# Mutating a nanobody against an EthD domain-containing protein

The target is an EthD domain-containing protein from Actinomycetota, possibly a single domain of it.

Target sequence: MLKLTFCMHRLPHLTREQFQNYWENKHPLSAPSNAVEVLGIRKYIQVFPLSEADNSSVKKVRNGSNEFDGVAEIWIDDLETFTTKWKTGEGKEAFESFLEDEKNFVDWERSICFLAEEKVVLGGQ

Starting nanobody, numbered sequentially along the chain: EVQLVESGGGLVKPGGSLRLSCAASGFTFSDYNLAWFRQAPGKEREFVSAILYDGDSYYVDSVKGRFTISRDNAKNSLYLQMNSLRAEDTAVYYCAAKRKNSKQVGFIDYWGQGTLVTVSS

Here is the predicted structure of the unmutated complex.
Amino acid sequence: MLKLTFCMHRLPHLTREQFQNYWENKHPLSAPSNAVEVLGIRKYIQVFPLSEADNSSVKKVRNGSNEFDGVAEIWIDDLETFTTKWKTGEGKEAFESFLEDEKNFVDWERSICFLAEEKVVLGGQ
Amino acid sequence: EVQLVESGGGLVKPGGSLRLSCAASGFTFSDYNLAWFRQAPGKEREFVSAILYDGDSYYVDSVKGRFTISRDNAKNSLYLQMNSLRAEDTAVYYCAAKRKNSKQVGFIDYWGQGTLVTVSS
């Protein structure tokens, strides 16, 4: 199981509220109804950072860098899923629908995307 | 039972106007983001416009400036005013609803059955 992590910055003309509302409420309307199946998505989580005020003490501990405006977390079975289902056929079309809509609210040049393995250290289930 | 019913489709000449309506029963619009999609013959259903629960509206580029989406939560009704119609706008138009704060990508909760719009000389 791999996790795709997409850490996003908003486009310069948007407020954080505009970015998060678009991402939560409009962006899902852009995907075809079979997107989960054709992309092989096992789980999808939207992570909404708390306000700057609520995060102030957390950020100050490590003199943190610029905050992201949202983080998408998407689980797939393996790297082959990405290199095949996301790159060909109906999966590619679904992926391209997401990419096209991202142009409306995501600053790609300032955003970071990567695949990773998870190791559970504490908790589980 | 939840139902979405579109009306107002028909035959219109290029440059003309139509107003589509979508009436809901079985749920209250105020908790829902609403959208219009369209499907031309032999093509996939495509996004046209959305109006969110908070009133923000969005349009695909090909209809910006020509189409206006609106909602009336008291009447459980969604509207699409279509002006300056073109042959490319010929399609079956579908009303769609998705609950606000949805964490599920690609899922529309409810679809209408569609209304045909034909733009022809």

All structures and outcomes here come from comparing computed models, and none is measured.

## CDR3 and CDR2

Round 1 makes G106H and I108F in CDR3. Gly106 grazes target Pro28, Ala31, Pro32 and Ser33, while Ile108 just reaches target Leu29. The modelled interface deteriorates sharply, leaving no reliable pose. There may be too little room for one or both rings. The starting design remains the running best.

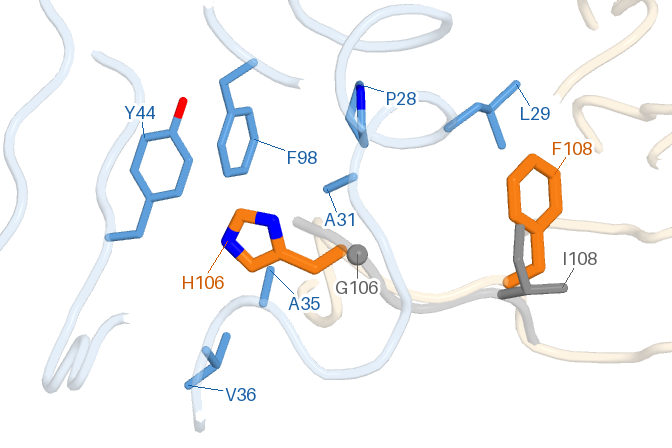
G106H and I108F overlaid on the earlier pose near target Pro28, Leu29 and Ala31, with old side chains gray, new ones orange and target residues blue. The close-ups each come from a single predicted structure, whose polar contacts are dashed; the text goes by what most predictions agree on, which may be fewer bonds.

Round 2 pairs Y58V in CDR2 with S102K in CDR3. Tyr58 rests against target Tyr22 and Lys26, and Ser102 brushes target Glu24 and Gln46. Predicted binding is greatly reduced, and the nanobody cannot be placed with confidence. Valine probably cannot replace the broad aromatic surface, though the lysine may also contribute.

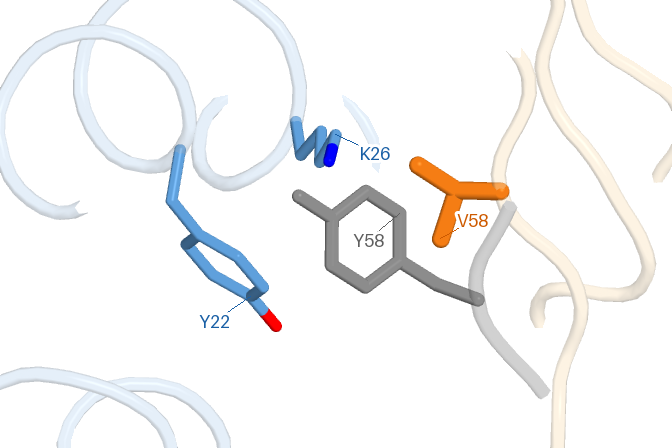
Y58V beside target Tyr22 and Lys26.

Round 3 tests Y53D alone, replacing a CDR2 ring that lies against target Asn25. Predicted affinity decreases steeply. No dependable pose emerges, plausibly because aspartate removes packing surface and brings a charge that is costly to bury.

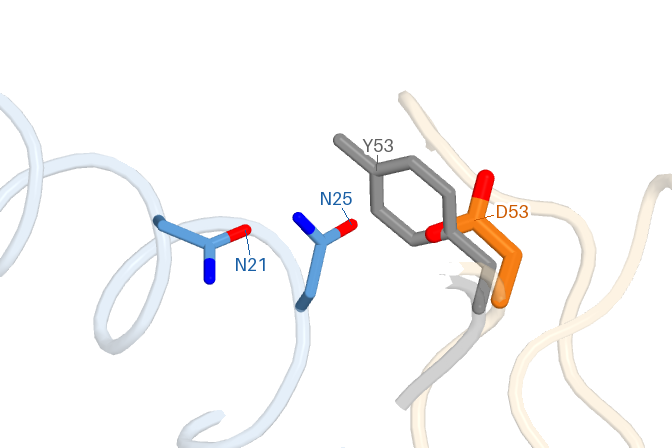
Y53D beside target Asn21 and Asn25.

Round 4 combines L52D and Y58V in CDR2. Leu52 contacts target Asn25 and Lys26, and Tyr58 meets target Tyr22 and Lys26. The pair is predicted to destabilize the complex severely, and its geometry becomes uncertain. Both mutations likely strip nonpolar cover from the target lysine's hydrocarbon stem.

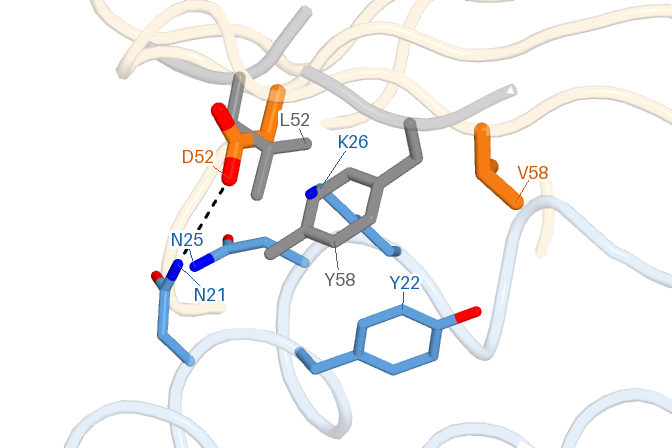
L52D and Y58V with target Asn21, Tyr22, Asn25 and Lys26.

## CDR1 and the neighbouring loops

Round 5 introduces A35E and Y58R. Binder Ala35, in CDR1, lightly touches target Leu29, while Tyr58 lies on target Tyr22 and Lys26. Predicted binding is much reduced, with no trustworthy pose. A charge beside the target leucine or the loss of the ring could each be responsible.

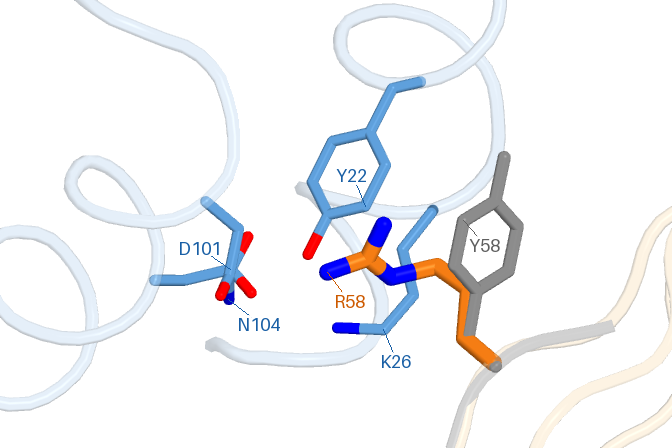
Y58R overlaid on the earlier pose, with target Tyr22, Lys26, Asp101 and Asn104.

Round 6 brings N33H and S102H. Asn33 in CDR1 sits against target Asn25 and hydrogen-bonds to it, while Ser102 skims target Glu24 and Gln46. The mutations are predicted to impair binding badly, and no convincing pose remains. Histidine may be too bulky for either polar site.

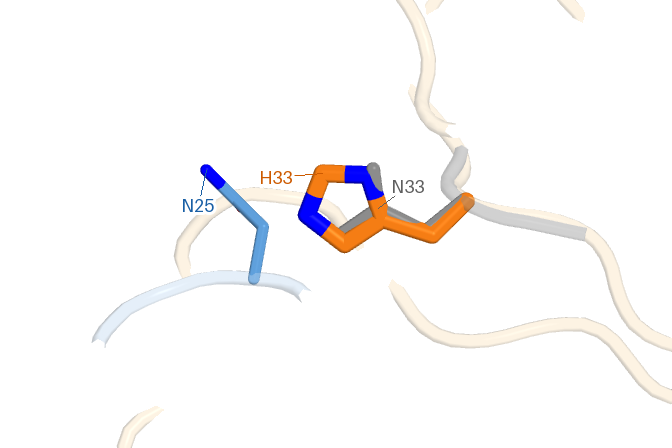
N33H overlaid on the earlier pose beside target Asn25.

## Along the target helix from Asn21 to Leu29

Round 7 applies D54L and G106K, still to the starting design. Asp54 in CDR2 hydrogen-bonds to target Asn21, and Gly106 grazes the target around Pro28 and Ala31. Predicted binding is essentially unchanged, so neither mutation is kept. Neither new residue makes a steady contact. Binder Asp56 takes over the bond to target Asn21, and binder Phe107 settles on target Pro28 and Ala31, while binder Lys98 and Asn101 lose contacts. These shifts may cancel out.

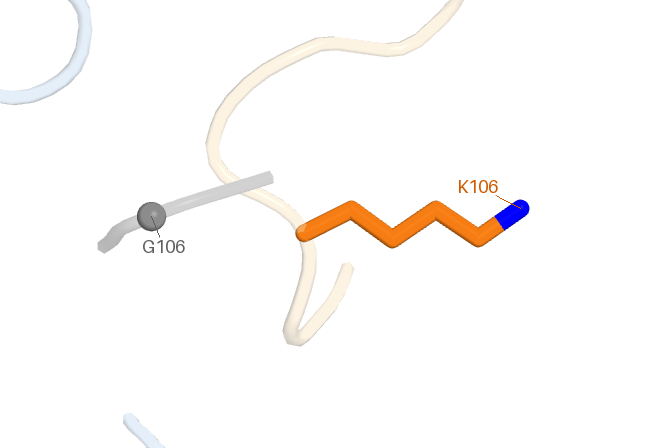
G106K with the old binder overlaid on the new pose and no target residue near enough to draw.

Round 8 makes K98R and N101G in CDR3. Lys98 lies across target Pro28 and Leu29. Asn101 contacts target Glu24 and forms a backbone hydrogen bond to target Asn25. The modelled interface improves, making this the running best. Arg98 keeps the same partners, Gly101 retains the backbone bond, and framework Phe47 gains contact with target Leu29. One close pairing of like charges (binder Glu44, target Glu93) gives way to another (binder Asp61, target Glu100). Arginine's broader end or glycine's flexibility may seat the loop better, but their effects are not separated.

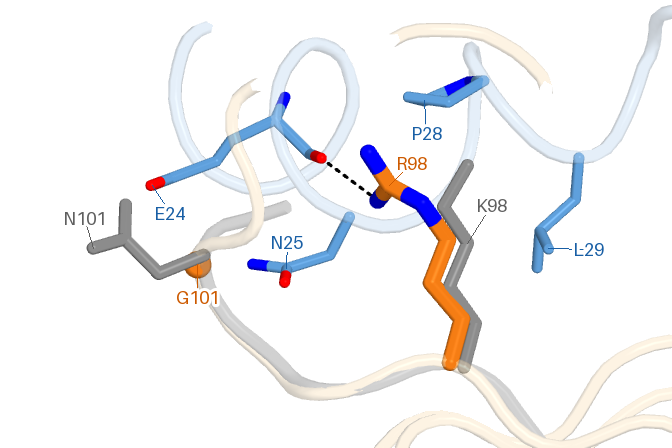
K98R and N101G with target Glu24, Asn25, Pro28 and Leu29.

Round 9 tries N33L and Y58H, at the residues that hydrogen-bond to target Asn25 and cover target Tyr22 and Lys26, respectively. Predicted affinity decreases greatly, and the pose is unresolved. Leucine cannot supply the side-chain hydrogen bond, and histidine's smaller, more polar ring may be a poor substitute for tyrosine.

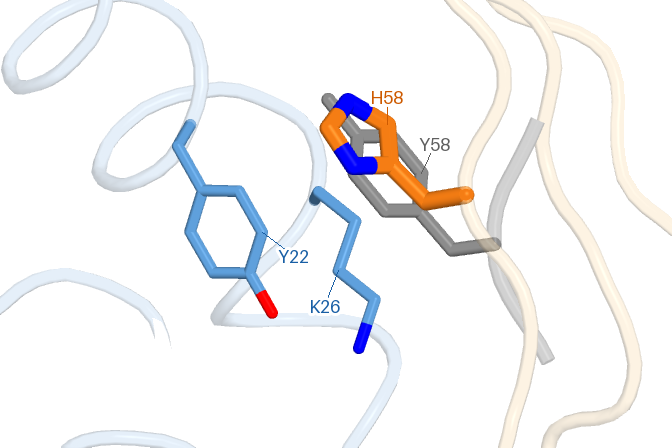
Y58H beside target Tyr22 and Lys26.

Round 10 couples Y58I with I108V. Tyr58 leans on target Tyr22 and Lys26, whereas Ile108 has only marginal contact with target Leu29. The modelled interface deteriorates drastically, yielding no reliable placement. Branched isoleucine may fit poorly where a flat ring sits, although this round alone cannot assign the loss.

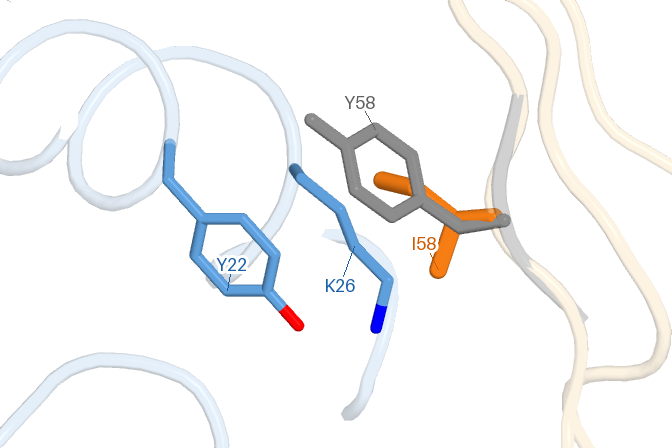
Y58I overlaid on the earlier pose, with target Tyr22 and Lys26.

Round 11 makes only L52V, shortening a side chain that touches target Asn25 and Lys26. The mutation is predicted to stabilize the complex and joins the running best. Val52 keeps both contacts. Binder Ala35 now meets target Leu29, and binder Phe107 gains target Pro28 and Ala31. The like-charge pairing at binder Asp61 disappears, as do the Gly101 backbone bond and a salt bridge from binder Lys103 to target Glu24. The smaller residue may let the nanobody shift toward better nonpolar packing.

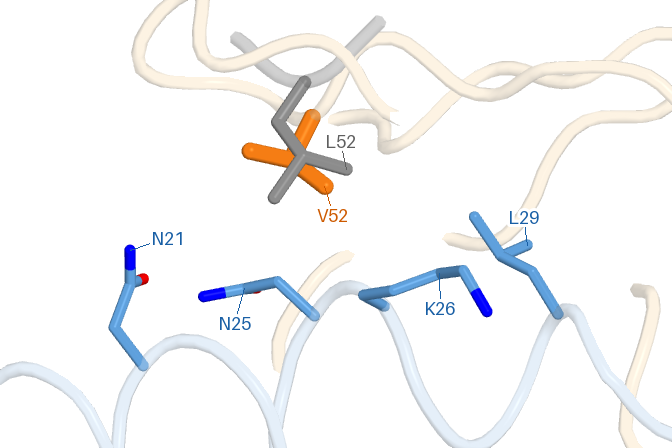
L52V with target Asn21, Asn25, Lys26 and Leu29.

## CDR3 and the target's nonpolar patch

Round 12 tests S57T and I108V. Ser57 in CDR2 has no steady target contact, and Ile108 only brushes target Leu29. Predicted binding is about the same, and the running best stands. Both new residues behave like the old ones, though framework Phe37 gains contact with target Leu29. This tolerance of Val108 points to Y58I as the likelier cause in round 10.

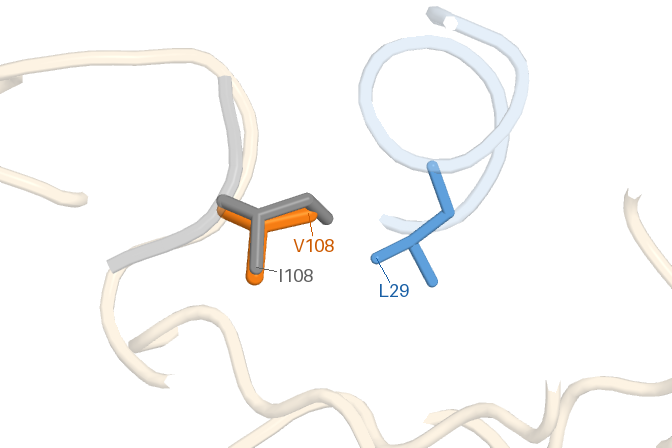
I108V beside target Leu29.

Round 13 puts I108W at that same light contact with target Leu29. It is predicted to impair binding severely, with no credible pose. Since valine is tolerated, the indole probably overfills the space, as phenylalanine may in round 1.

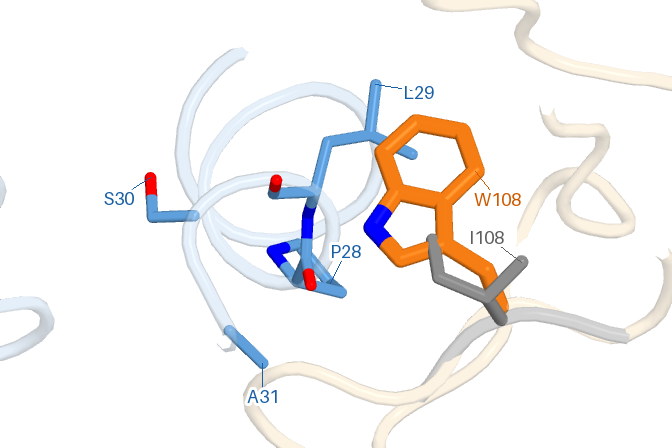
I108W overlaid on the earlier pose, with target Pro28, Leu29, Ser30 and Ala31.

Round 14 combines G106E and F107I. In the running best, Gly106 grazes target Val36, and Phe107 nestles among target Pro28, Ala31, Ala35, Val36, Tyr44 and Phe98. Predicted affinity decreases sharply. Glu106 finds no steady partner, and Ile107 retains only target Pro28 and Ala31, although binder Phe37 picks up target Leu29. Isoleucine seems too short to reach the target's aromatic residues, but a cost from the glutamate cannot be excluded.

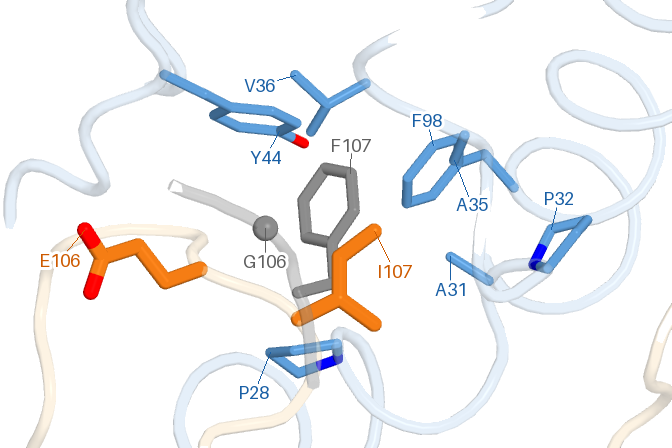
F107I and G106E with target residues including Pro28, Ala31, Val36, Tyr44 and Phe98.

Round 15 makes V52L, a reversion, together with V105G in CDR3. Val52 contacts target Asn25 and Lys26, and Val105 now scarcely reaches target Val36. Predicted binding is improved, and both mutations carry forward. Leu52 holds the same partners, and Gly105 has no steady contact. Binder Tyr53 gains a hydrogen bond to target Asn21, the Gly101 backbone bond returns, and binder Ala35 loses its packing against target Leu29. Glycine may relax the loop. Given round 11, the preference between leucine and valine may depend on the surrounding sequence.

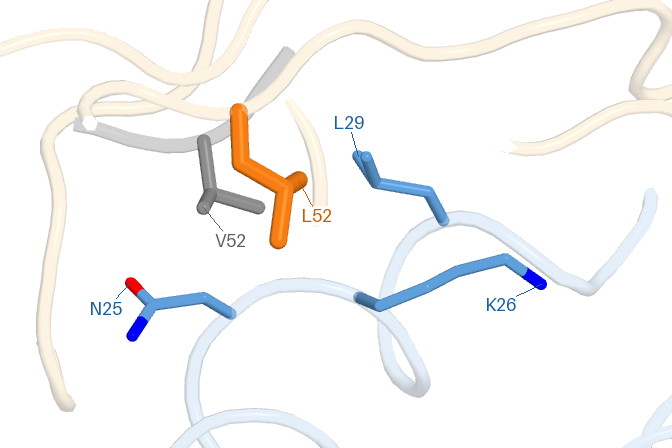
V52L with target Asn25, Lys26 and Leu29.

## The polar edge around target Glu24

Round 16 pairs S102T with I108V. Ser102 now makes a backbone hydrogen bond to target Glu24 and a side-chain one to target Gln46, while Ile108 skims target Leu29. Predicted affinity increases, and the variant becomes the running best. Thr102 preserves both bonds and adds another to target Glu24, while Val108 remains a marginal contact. Threonine's methyl group may help orient its hydroxyl, although S102T is not tested alone.

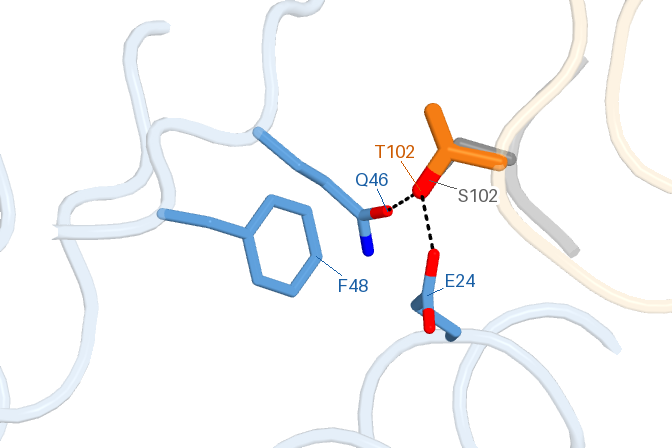
S102T with target Glu24, Gln46 and Phe48.

Round 17 introduces Y53W and G101N. Tyr53 hydrogen-bonds to target Asn21 and lies against target Asn25, which also bonds to the Gly101 backbone. The modelled interface deteriorates, so neither mutation is kept. Trp53 only grazes the two target asparagines. Asn101 adds contact with target Glu24 and a hydrogen bond to target Asn25, and the binder Lys103 salt bridge returns, but binder Thr102 loses its side-chain bonds to target Glu24 and Gln46. The losses apparently outweigh the gains.

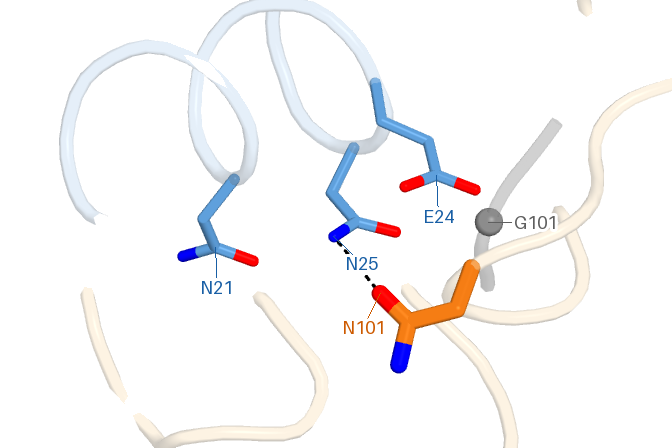
G101N with target Asn21, Glu24 and Asn25.

## The whole interface

The best design overall comes from round 16 and carries K98R, N101G, S102T, V105G and I108V. Its predicted binding is greatly improved over the start, and its interface is modelled with confidence.

Final sequence: EVQLVESGGGLVKPGGSLRLSCAASGFTFSDYNLAWFRQAPGKEREFVSAILYDGDSYYVDSVKGRFTISRDNAKNSLYLQMNSLRAEDTAVYYCAARRKGTKQGGFVDYWGQGTLVTVSS

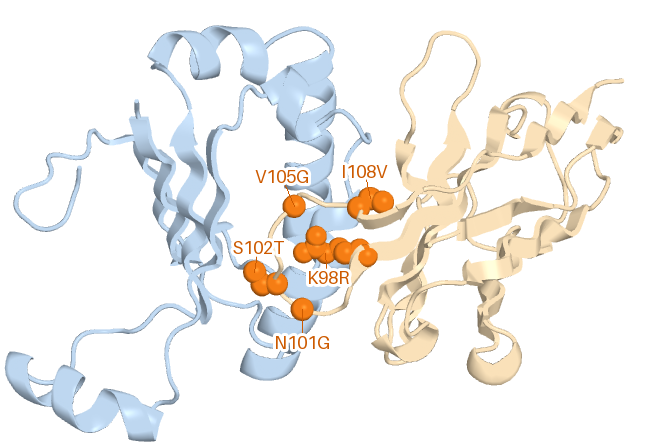
The final complex, with the target pale blue, the binder pale orange and side chains that differ from the start as orange spheres.

The predictions favor a binder that covers the target helix from Asn21 to Leu29. On the binder, this means a hydrogen-bonding amide at position 33, tyrosines at 53 and 58, leucine or valine at 52, and a long side chain such as arginine at 98. Framework Phe37 and Phe47 enclose target Leu29, while framework Glu44, Arg45 and Trp111 meet the target loop at Ser33 and Asn34.

In CDR3, the models favor phenylalanine at 107 to reach target Val36, Tyr44 and Phe98, and a small hydroxyl side chain at 102 for target Glu24 and Gln46. Glycines at 101 and 105 and isoleucine or valine at 108 suit this arrangement.

The clearest things to avoid in the binder are aspartate at 53 and tryptophan at 108. On the weaker evidence of paired mutations, the predictions also disfavor replacing Asn33, Tyr58 or Phe107, placing a charge at 35 or 52, and putting a large side chain at 102.